# Minibinder mutations against a DUF402 domain-containing protein

The target is a DUF402 domain-containing protein from Micromonosporaceae.

Target sequence: MGDVDVVFRKFDGSMHRRAFERFLGEDDWGTWLGVPVGTEVDYVSSGFRRKDEHRGVRLVPHGGWWTALFFAPTWDLEMYCDITAPATWKNRERVTLVDLDLDVTRRHDGHVELLDADEFAVHQLRYGYPAETVRQASAAAQEVTAACRAREEPFGLHYTTWLARV

Starting binder: ETLRELLERSRRMQRDYARFVRENDVDQEEKQELADDLFDFFKSIKMQALGDPEVREEAKEVKAEMRAKVREILQ

Modelled complex:
Amino acid sequence: MGDVDVVFRKFDGSMHRRAFERFLGEDDWGTWLGVPVGTEVDYVSSGFRRKDEHRGVRLVPHGGWWTALFFAPTWDLEMYCDITAPATWKNRERVTLVDLDLDVTRRHDGHVELLDADEFAVHQLRYGYPAETVRQASAAAQEVTAACRAREEPFGLHYTTWLARV
Amino acid sequence: ETLRELLERSRRMQRDYARFVRENDVDQEEKQELADDLFDFFKSIKMQALGDPEVREEAKEVKAEMRAKVREILQ
């Protein structure tokens, strides 16, 4: 079973965090990666390592400006979605995601939140996000938020079929 | 370290960095590095804190406080 090196970078190219996630497969939505309990996450920029305590599955969509991690109902959080530049793949070995600060969450009770607009504003100035990047990140945040609230795929129930394999 | 202890560490970092900038002649590049350190530390605990109903509201308060302190630091 192949592990995929999942790397999140800041816009300036520096690494923020990485983890090795289990390749599960692909479908029309994108690439699905398993995140079993105990998966180690290296928060390189803060010097900490943590183990995931909750079983999940990640969708890296074809061409989208986000990646979503869906969780088993062992805690309150159902979905954590990072707004990113579109994924860059080195075959099945590595995926790189440039973090654009905004996050969307959904709890199992249905509550949806868009987070970190303040950090997004600071980083636009610090890293000089191009206007197109700002437009795409903002649009993705709105689209993911709306799809999560409406439970439109891939933010519906489809992810549970992949999660069952973790 | 518990999630509450990590949130308190974030608060301490916020206070310490803001005080350092107030009491010293800190250039803009170093101010940005301090702000990034606050963002990076909070990001390392954010998902776990938001997923835990016992600390979620406290985590949001700590984040809001950090926003204000970062604004002060970067002035």
């Amino acid at each position: 079973m192949g592990d995929v090196d999942v790397v999140f970078r800041k816009f300036d190219g520096s690494m923020h965090r990485r983890a090795f996630e289990r390749f599960l497969g692909e479908d029309d939505w994108g690439t699905w990666l398993g995140v079993p309990v105990g998966t180690e996450v290296d928060y390189v920029s803060s010097g900490f390592r943590r183990k995931d305590e909750h079983r999940g599955v990640r969708l890296v969509p074809h061409g989208g400006w986000w990646t979503a991690l869906f969780f088993a109902p062992t805690w309150d959080l159902e979905m954590y979605c990072d707004i990113t530049a579109p994924a860059t793949w080195k075959n099945r070995e590595r995926v790189t995601l440039v973090d654009l600060d905004l996050d969307v969450t959904r709890r199992h009770d249905g509550h949806v939140e868009l987070l970190d607009a303040d950090e997004f504003a600071v980083h636009q100035l610090r890293y000089g996000y191009p206007a197109e990047t700002v437009r795409q990140a903002s649009a993705a945040a709105q689209e993911v938020t709306a799809a999560c609230r409406a439970r439109e795929e891939p933010f519906g129930l489809h992810y549970t079929t992949w999660l069952a394999r973790v | 370290e518990t999630l509450r202890e990590l949130l308190e560490r974030s608060r301490r970092m916020q206070r310490d960095y803001a005080r350092f900038v107030r009491e010293n002649d800190v250039d803009q590049e170093e101010k940005q590095e301090l702000a990034d350190d606050l963002f990076d530390f909070f990001k390392s605990i954010k998902m776990q804190a938001l997923g835990d109903p016992e600390v979620r509201e406290e985590a949001k308060e700590v984040k809001a406080e950090m926003r204000a302190k970062v604004r002060e630091i970067l002035q």

Every structure and every verdict on binding here comes from computation, not from experiment.

## Step 1: R56P and R67K

What happens when two arginines in binder helix 3 change, as R56P and R67K?

Result: Predicted affinity falls, so the starting binder remains the running best. Proline gives up R56's salt bridge to target D76, while K67 gains one to target D118. The lost bridge, or proline's poor fit in a helix, may outweigh the gain, but neither mutation is tested alone.

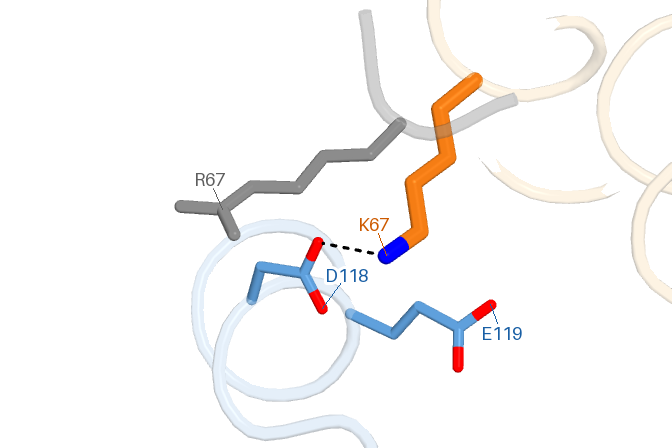
R67K beside target D118 and E119, with the old side chain gray, the new one orange and target residues blue. The close-ups each come from a single predicted structure, whose polar contacts are dashed; the text counts only contacts that most of the models share.

## Step 2: S44Y and G51M

How does binder helix 2 respond to the larger side chains of S44Y and G51M?

Result: Computed binding goes down sharply, and both are dropped. Y44 keeps serine's contact with target Y43 and adds target F48, while M51 rests against target W75, which glycine only grazed. Elsewhere, binder D40 loses target S45 and binder K60 loses target E113, so the added bulk may shift the binder.

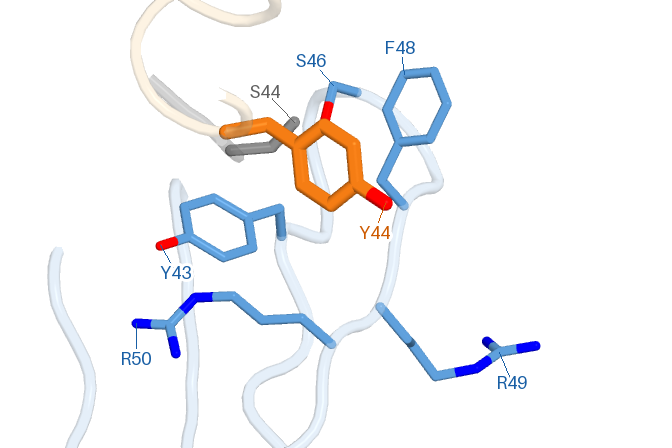
S44Y among target Y43, S46, F48 and R50.

## Step 3: D40Q

What does D40Q, an acid-to-amide swap in helix 2, do?

Result: It is predicted to weaken binding, so D40 stays. Glutamine still touches target K10 and hydrogen-bonds to target H16, but it cannot make aspartate's salt bridge to that lysine. The charge pair appears to be worth more than the new contacts.

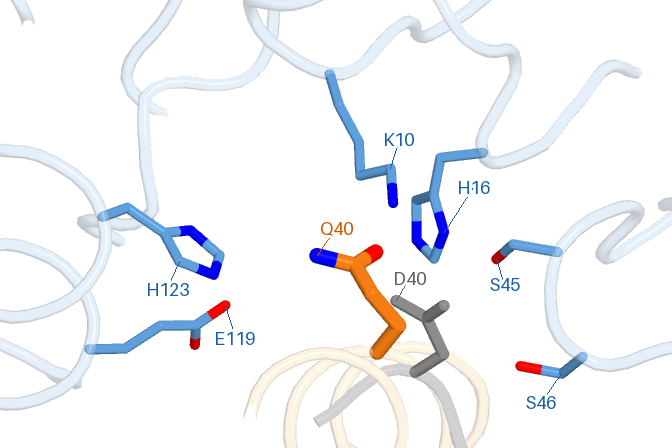
D40Q near target K10, H16 and S45.

## Step 4: D36W

How does D36W, one turn earlier on helix 2, fare?

Result: Predicted affinity falls steeply, and D36 is retained. Tryptophan lies against target V122, H123 and R126, but aspartate's salt bridge to R126 is gone, as is binder Q32's contact with that arginine. Covering more surface seems a poor substitute for matching its charge.

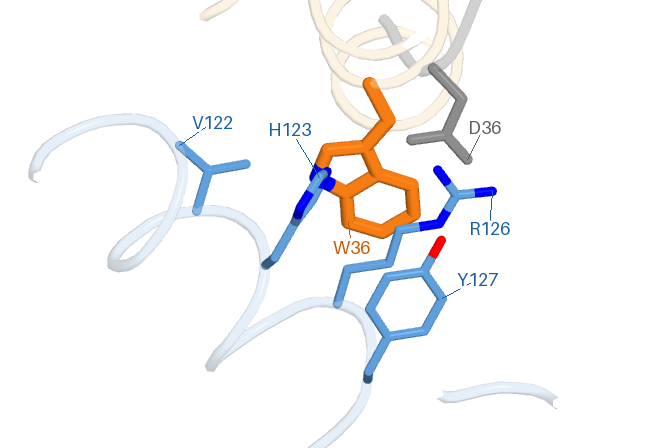
D36W beside target V122, H123, R126 and Y127.

## Step 5: Q32T and M47F

What follows from making Q32T and M47F together in helix 2?

Result: The variant is predicted to bind far worse and is set aside. T32 touches target R126, as glutamine did. F47 keeps methionine's contacts with target F71 and Y80, loses L69, and reaches R50, W75 and L77. A rigid ring may fit this pocket less well than a flexible chain, though Q32T could share the blame.

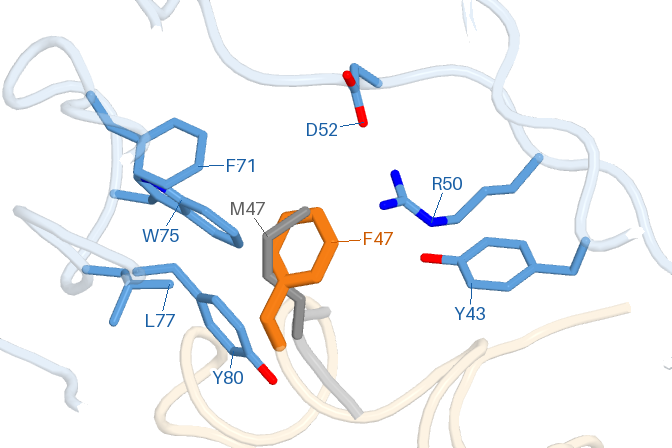
M47F among target R50, F71, W75, L77 and Y80.

## Step 6: D40N and R56H

How do D40N in helix 2 and R56H in helix 3 compare with the running best?

Result: Computed binding goes down, and neither is kept. N40 offers target K10 a hydrogen bond in place of a salt bridge. H56 only brushes target D76, with which arginine formed a charge pair. Either loss could account for the decline.

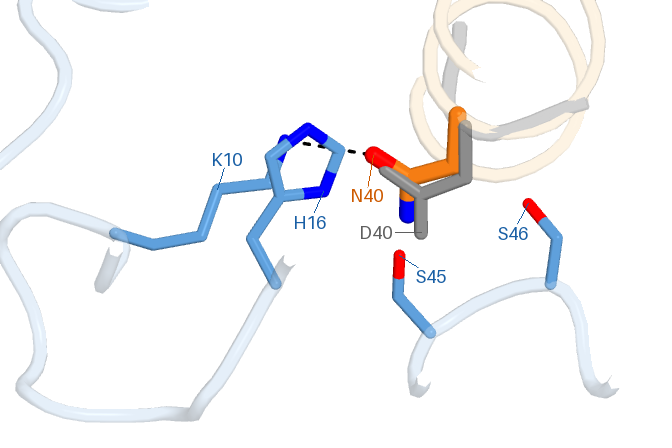
D40N near target K10, S45 and S46.

## Step 7: D40A

What if the same helix 2 aspartate is trimmed by D40A?

Result: Predicted affinity falls, and D40 again stays. Alanine loses the salt bridge to target K10 and the contact with target S45, making only a backbone hydrogen bond to target S46. All three neutral replacements point toward a need for negative charge here.

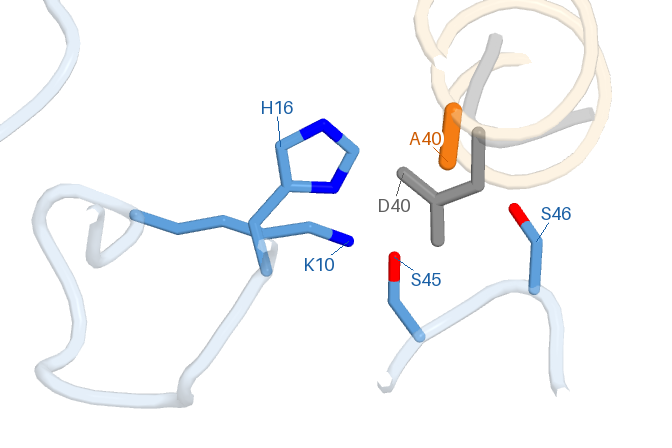
D40A beside target K10, S45 and S46.

## Step 8: F39I

What is the effect of F39I, which trades a ring for a branched chain in helix 2?

Result: Computed binding is about the same, and the running best keeps F39. Isoleucine meets target E119 and V122 just as phenylalanine does, suggesting that this contact does not require an aromatic ring.

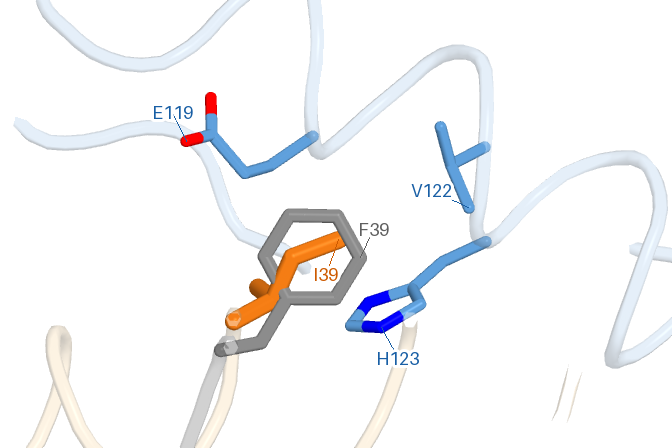
F39I next to target E119, V122 and H123.

## Step 9: K46Q

What does removing a positive charge from helix 2 with K46Q do?

Result: Predicted affinity rises, and K46Q enters the running best. Lysine formed salt bridges to target D103 and D116; glutamine hydrogen-bonds to D116 and preserves the hydrogen bond to target Y80. Meanwhile, binder K43 leaves target H16 and D99 for D116 and the backbone of D101. One lysine may serve this acidic patch better than two neighbouring ones.

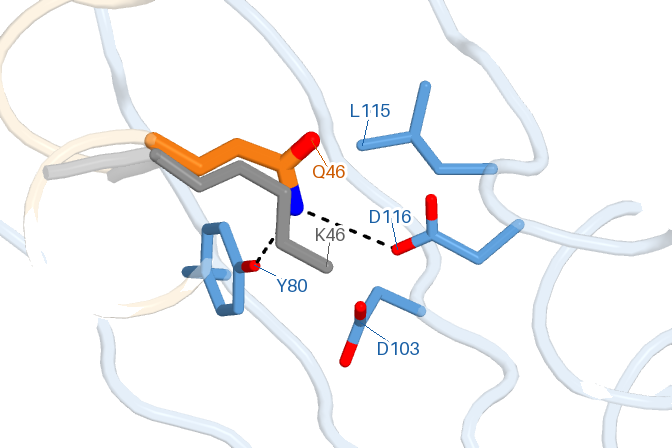
K46Q among target Y80, D103, L115 and D116.

## Step 10: M47E

How does M47E, which puts an acid at the next position, fare?

Result: It is predicted to weaken binding, so M47 remains. Glutamate forms a salt bridge to target R50 and still touches F71 and Y80, but it loses L69 and W75 and sits near the target's negative D52. Repulsion and the cost of burying a charge probably outweigh the new bridge.

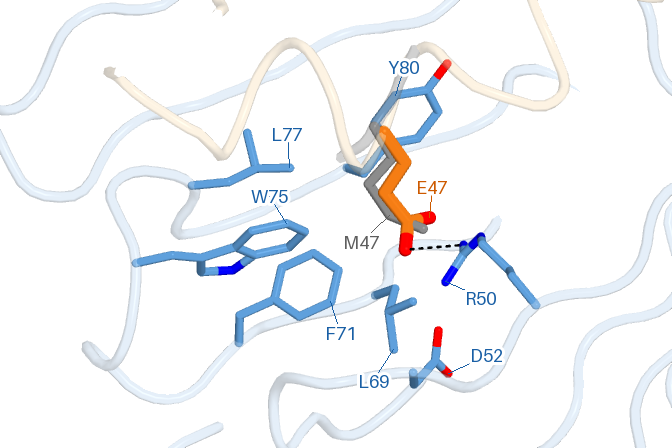
M47E among target R50, D52, L69, F71, W75 and Y80.

## Step 11: Q32F

What happens with Q32F, an aromatic residue early in helix 2?

Result: Computed binding goes up, and Q32F joins K46Q in the running best. Glutamine touched only target R126, whereas phenylalanine also covers V122 and L125 on the same target helix. Burying those nonpolar side chains is the likely benefit.

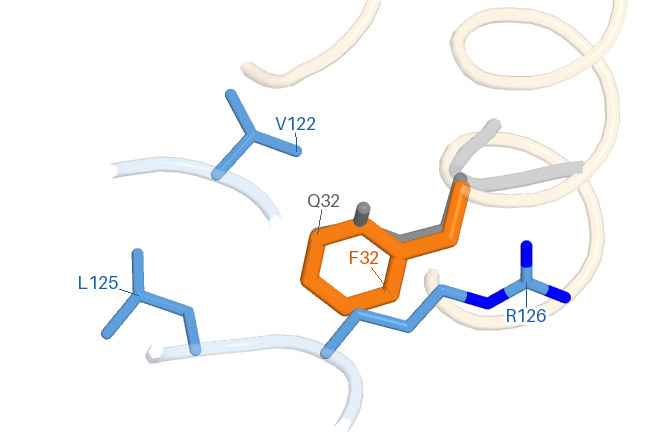
Q32F beside target V122, L125 and R126.

## Step 12: D27P

What does D27P do in the loop before binder helix 2?

Result: Predicted affinity holds roughly steady, and the mutation is not adopted. Neither aspartate nor proline makes lasting contact with the target. Contacts elsewhere shift around target F48 and L69, with no evident net effect.

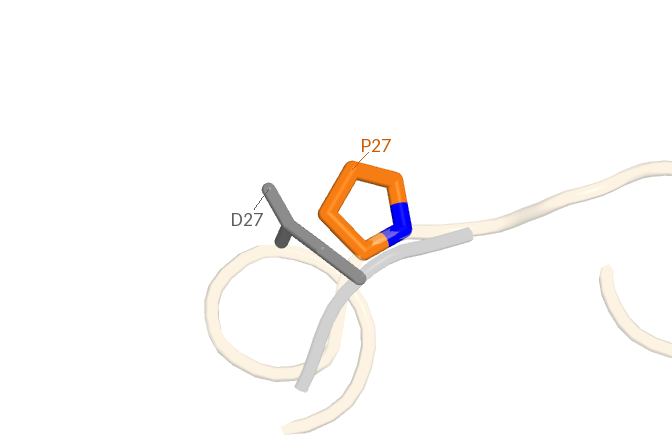
D27P, with no target residue near enough to be drawn.

## Step 13: L6A and Q48M

How do L6A in helix 1 and Q48M in helix 2 perform together?

Result: The variant is predicted to bind about as well as the running best, which stands. Alanine loses leucine's contact with target F48, while methionine touches target R50 and W75 as glutamine did. Both positions may be tolerant, or their effects may cancel.

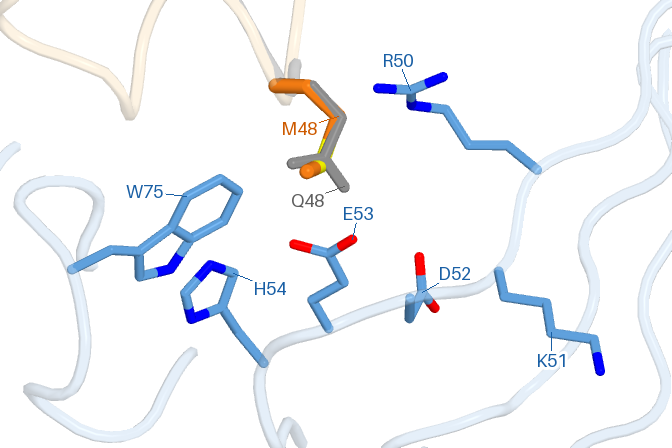
Q48M near target R50, E53 and W75.

## Step 14: I45K and Q48E

What comes of adding opposite charges to helix 2 with I45K and Q48E?

Result: Computed binding is essentially unchanged, and neither is carried forward. K45 takes over isoleucine's contact with target F48. E48 loses glutamine's contacts with target R50 and W75 and lies near the like-charged target E53. The contacts do not explain why this costs so little.

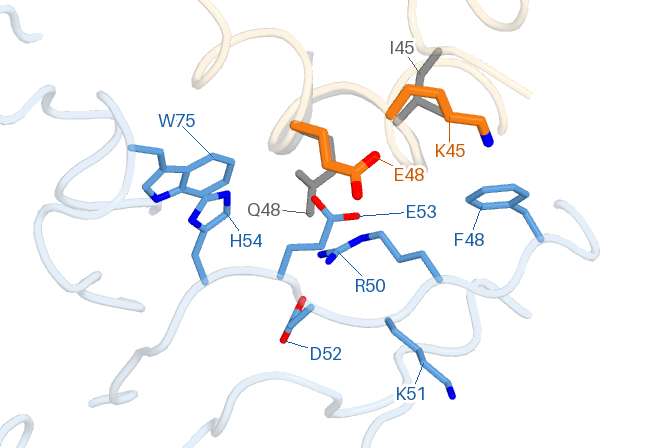
Q48E and I45K near target F48, R50, E53 and W75.

## Step 15: D36M and V70Y

What is the outcome of D36M in helix 2 with V70Y in helix 3?

Result: The pair is predicted to weaken binding greatly and is discarded. M36 loses aspartate's salt bridge to target R126 and its hydrogen bonds to target H123 and Y127. Y70 reaches target E119, V122 and H123, where valine hardly made contact, but binder F32 slips off target V122 and L125. Given D36W, losing the aspartate is a plausible cause, although the tyrosine may contribute.

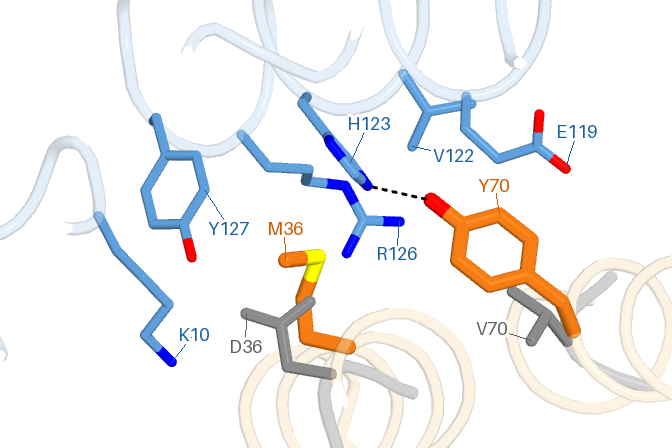
D36M and V70Y beside target E119, V122, H123, R126 and Y127.

## Step 16: E29R and L74Y

How do E29R in helix 2 and L74Y at the end of helix 3 fare?

Result: Predicted affinity falls a long way, leaving the running best unchanged. Arginine gives up E29's salt bridge to target R126 and scarcely meets that residue, while Y74 touches target V122 as leucine did. The charge reversal is the likelier cause, but it is not tested separately.

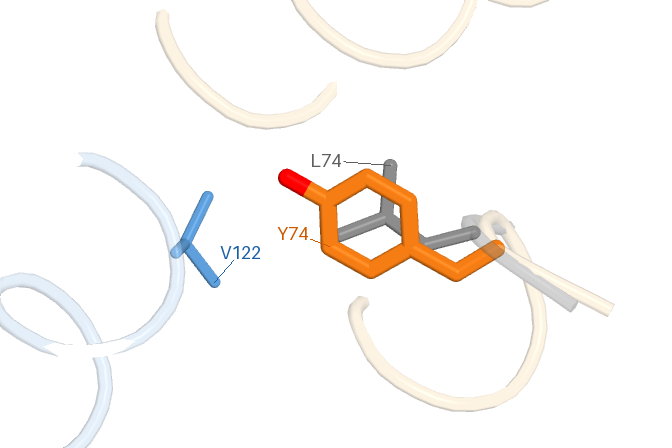
L74Y next to target V122.

## Step 17: E33D and R67N

What do the shorter side chains of E33D in helix 2 and R67N in helix 3 do?

Result: They are predicted to strengthen binding, and both enter the running best. D33 forms a salt bridge to target R126, which glutamate only skimmed, and binder F32 gains a backbone hydrogen bond to the same arginine. N67 replaces a salt bridge to target D118 with a hydrogen bond. Fuller engagement of target R126 may explain the gain, though neither mutation can be credited alone.

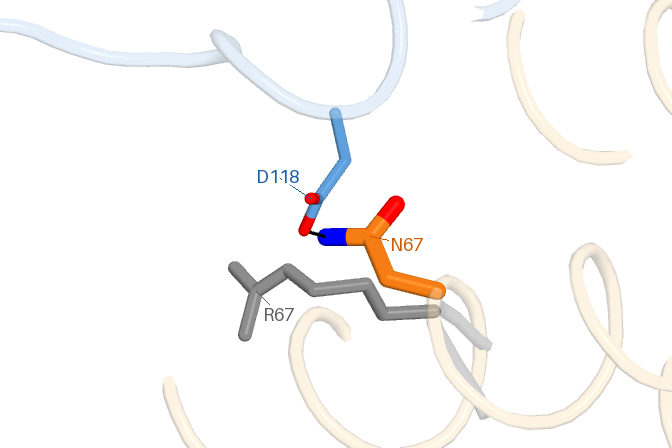
R67N next to target D118.

## The final design: Q32F, E33D, K46Q and R67N

The overall best carries these four mutations. It is predicted to bind far better than the starting binder, and its interface is modelled with confidence.

Final binder: ETLRELLERSRRMQRDYARFVRENDVDQEEKFDLADDLFDFFKSIQMQALGDPEVREEAKEVKAEMNAKVREILQ

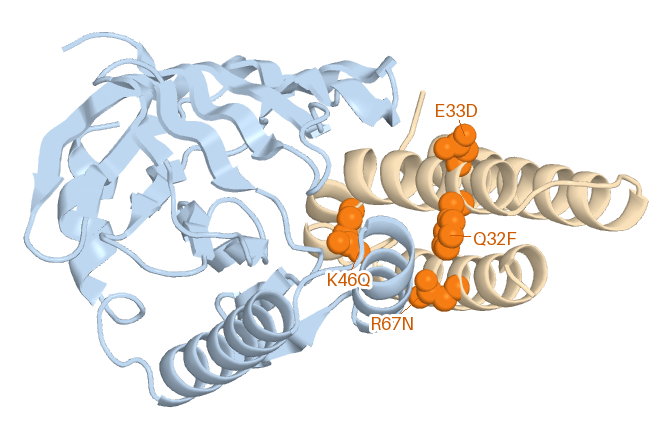
The whole final complex, with the target pale blue, the binder pale orange and side chains that differ from the start as orange spheres.

## What this target wants from a binder

Binder helix 2 carries most of the interface. The predictions favor acids at binder positions 29, 33 and 36 around target R126, with phenylalanine at 32 covering target V122 and L125. They also favor aspartate at 40 facing target K10, neutral glutamine at 46 alongside binder K43 at the acidic patch, and flexible methionine at 47 among target F71, W75 and Y80.

On helix 3, the favored design pairs R56 with target D76 and N67 with target D118. The evidence for these two, as for positions 29 and 33, comes only from paired mutations. Binder positions 6, 27, 39, 45 and 48 appear tolerant of the replacements tried.

The predictions argue against removing the acid at binder position 36 or 40, or placing one at 47. Less certainly, they disfavor arginine at 29, a ring at 47, loss of R56, and added bulk at 44 and 51 together. On this target, extra contact repeatedly fails to raise predicted affinity when a salt bridge from binder D36 or D40 is given up for it.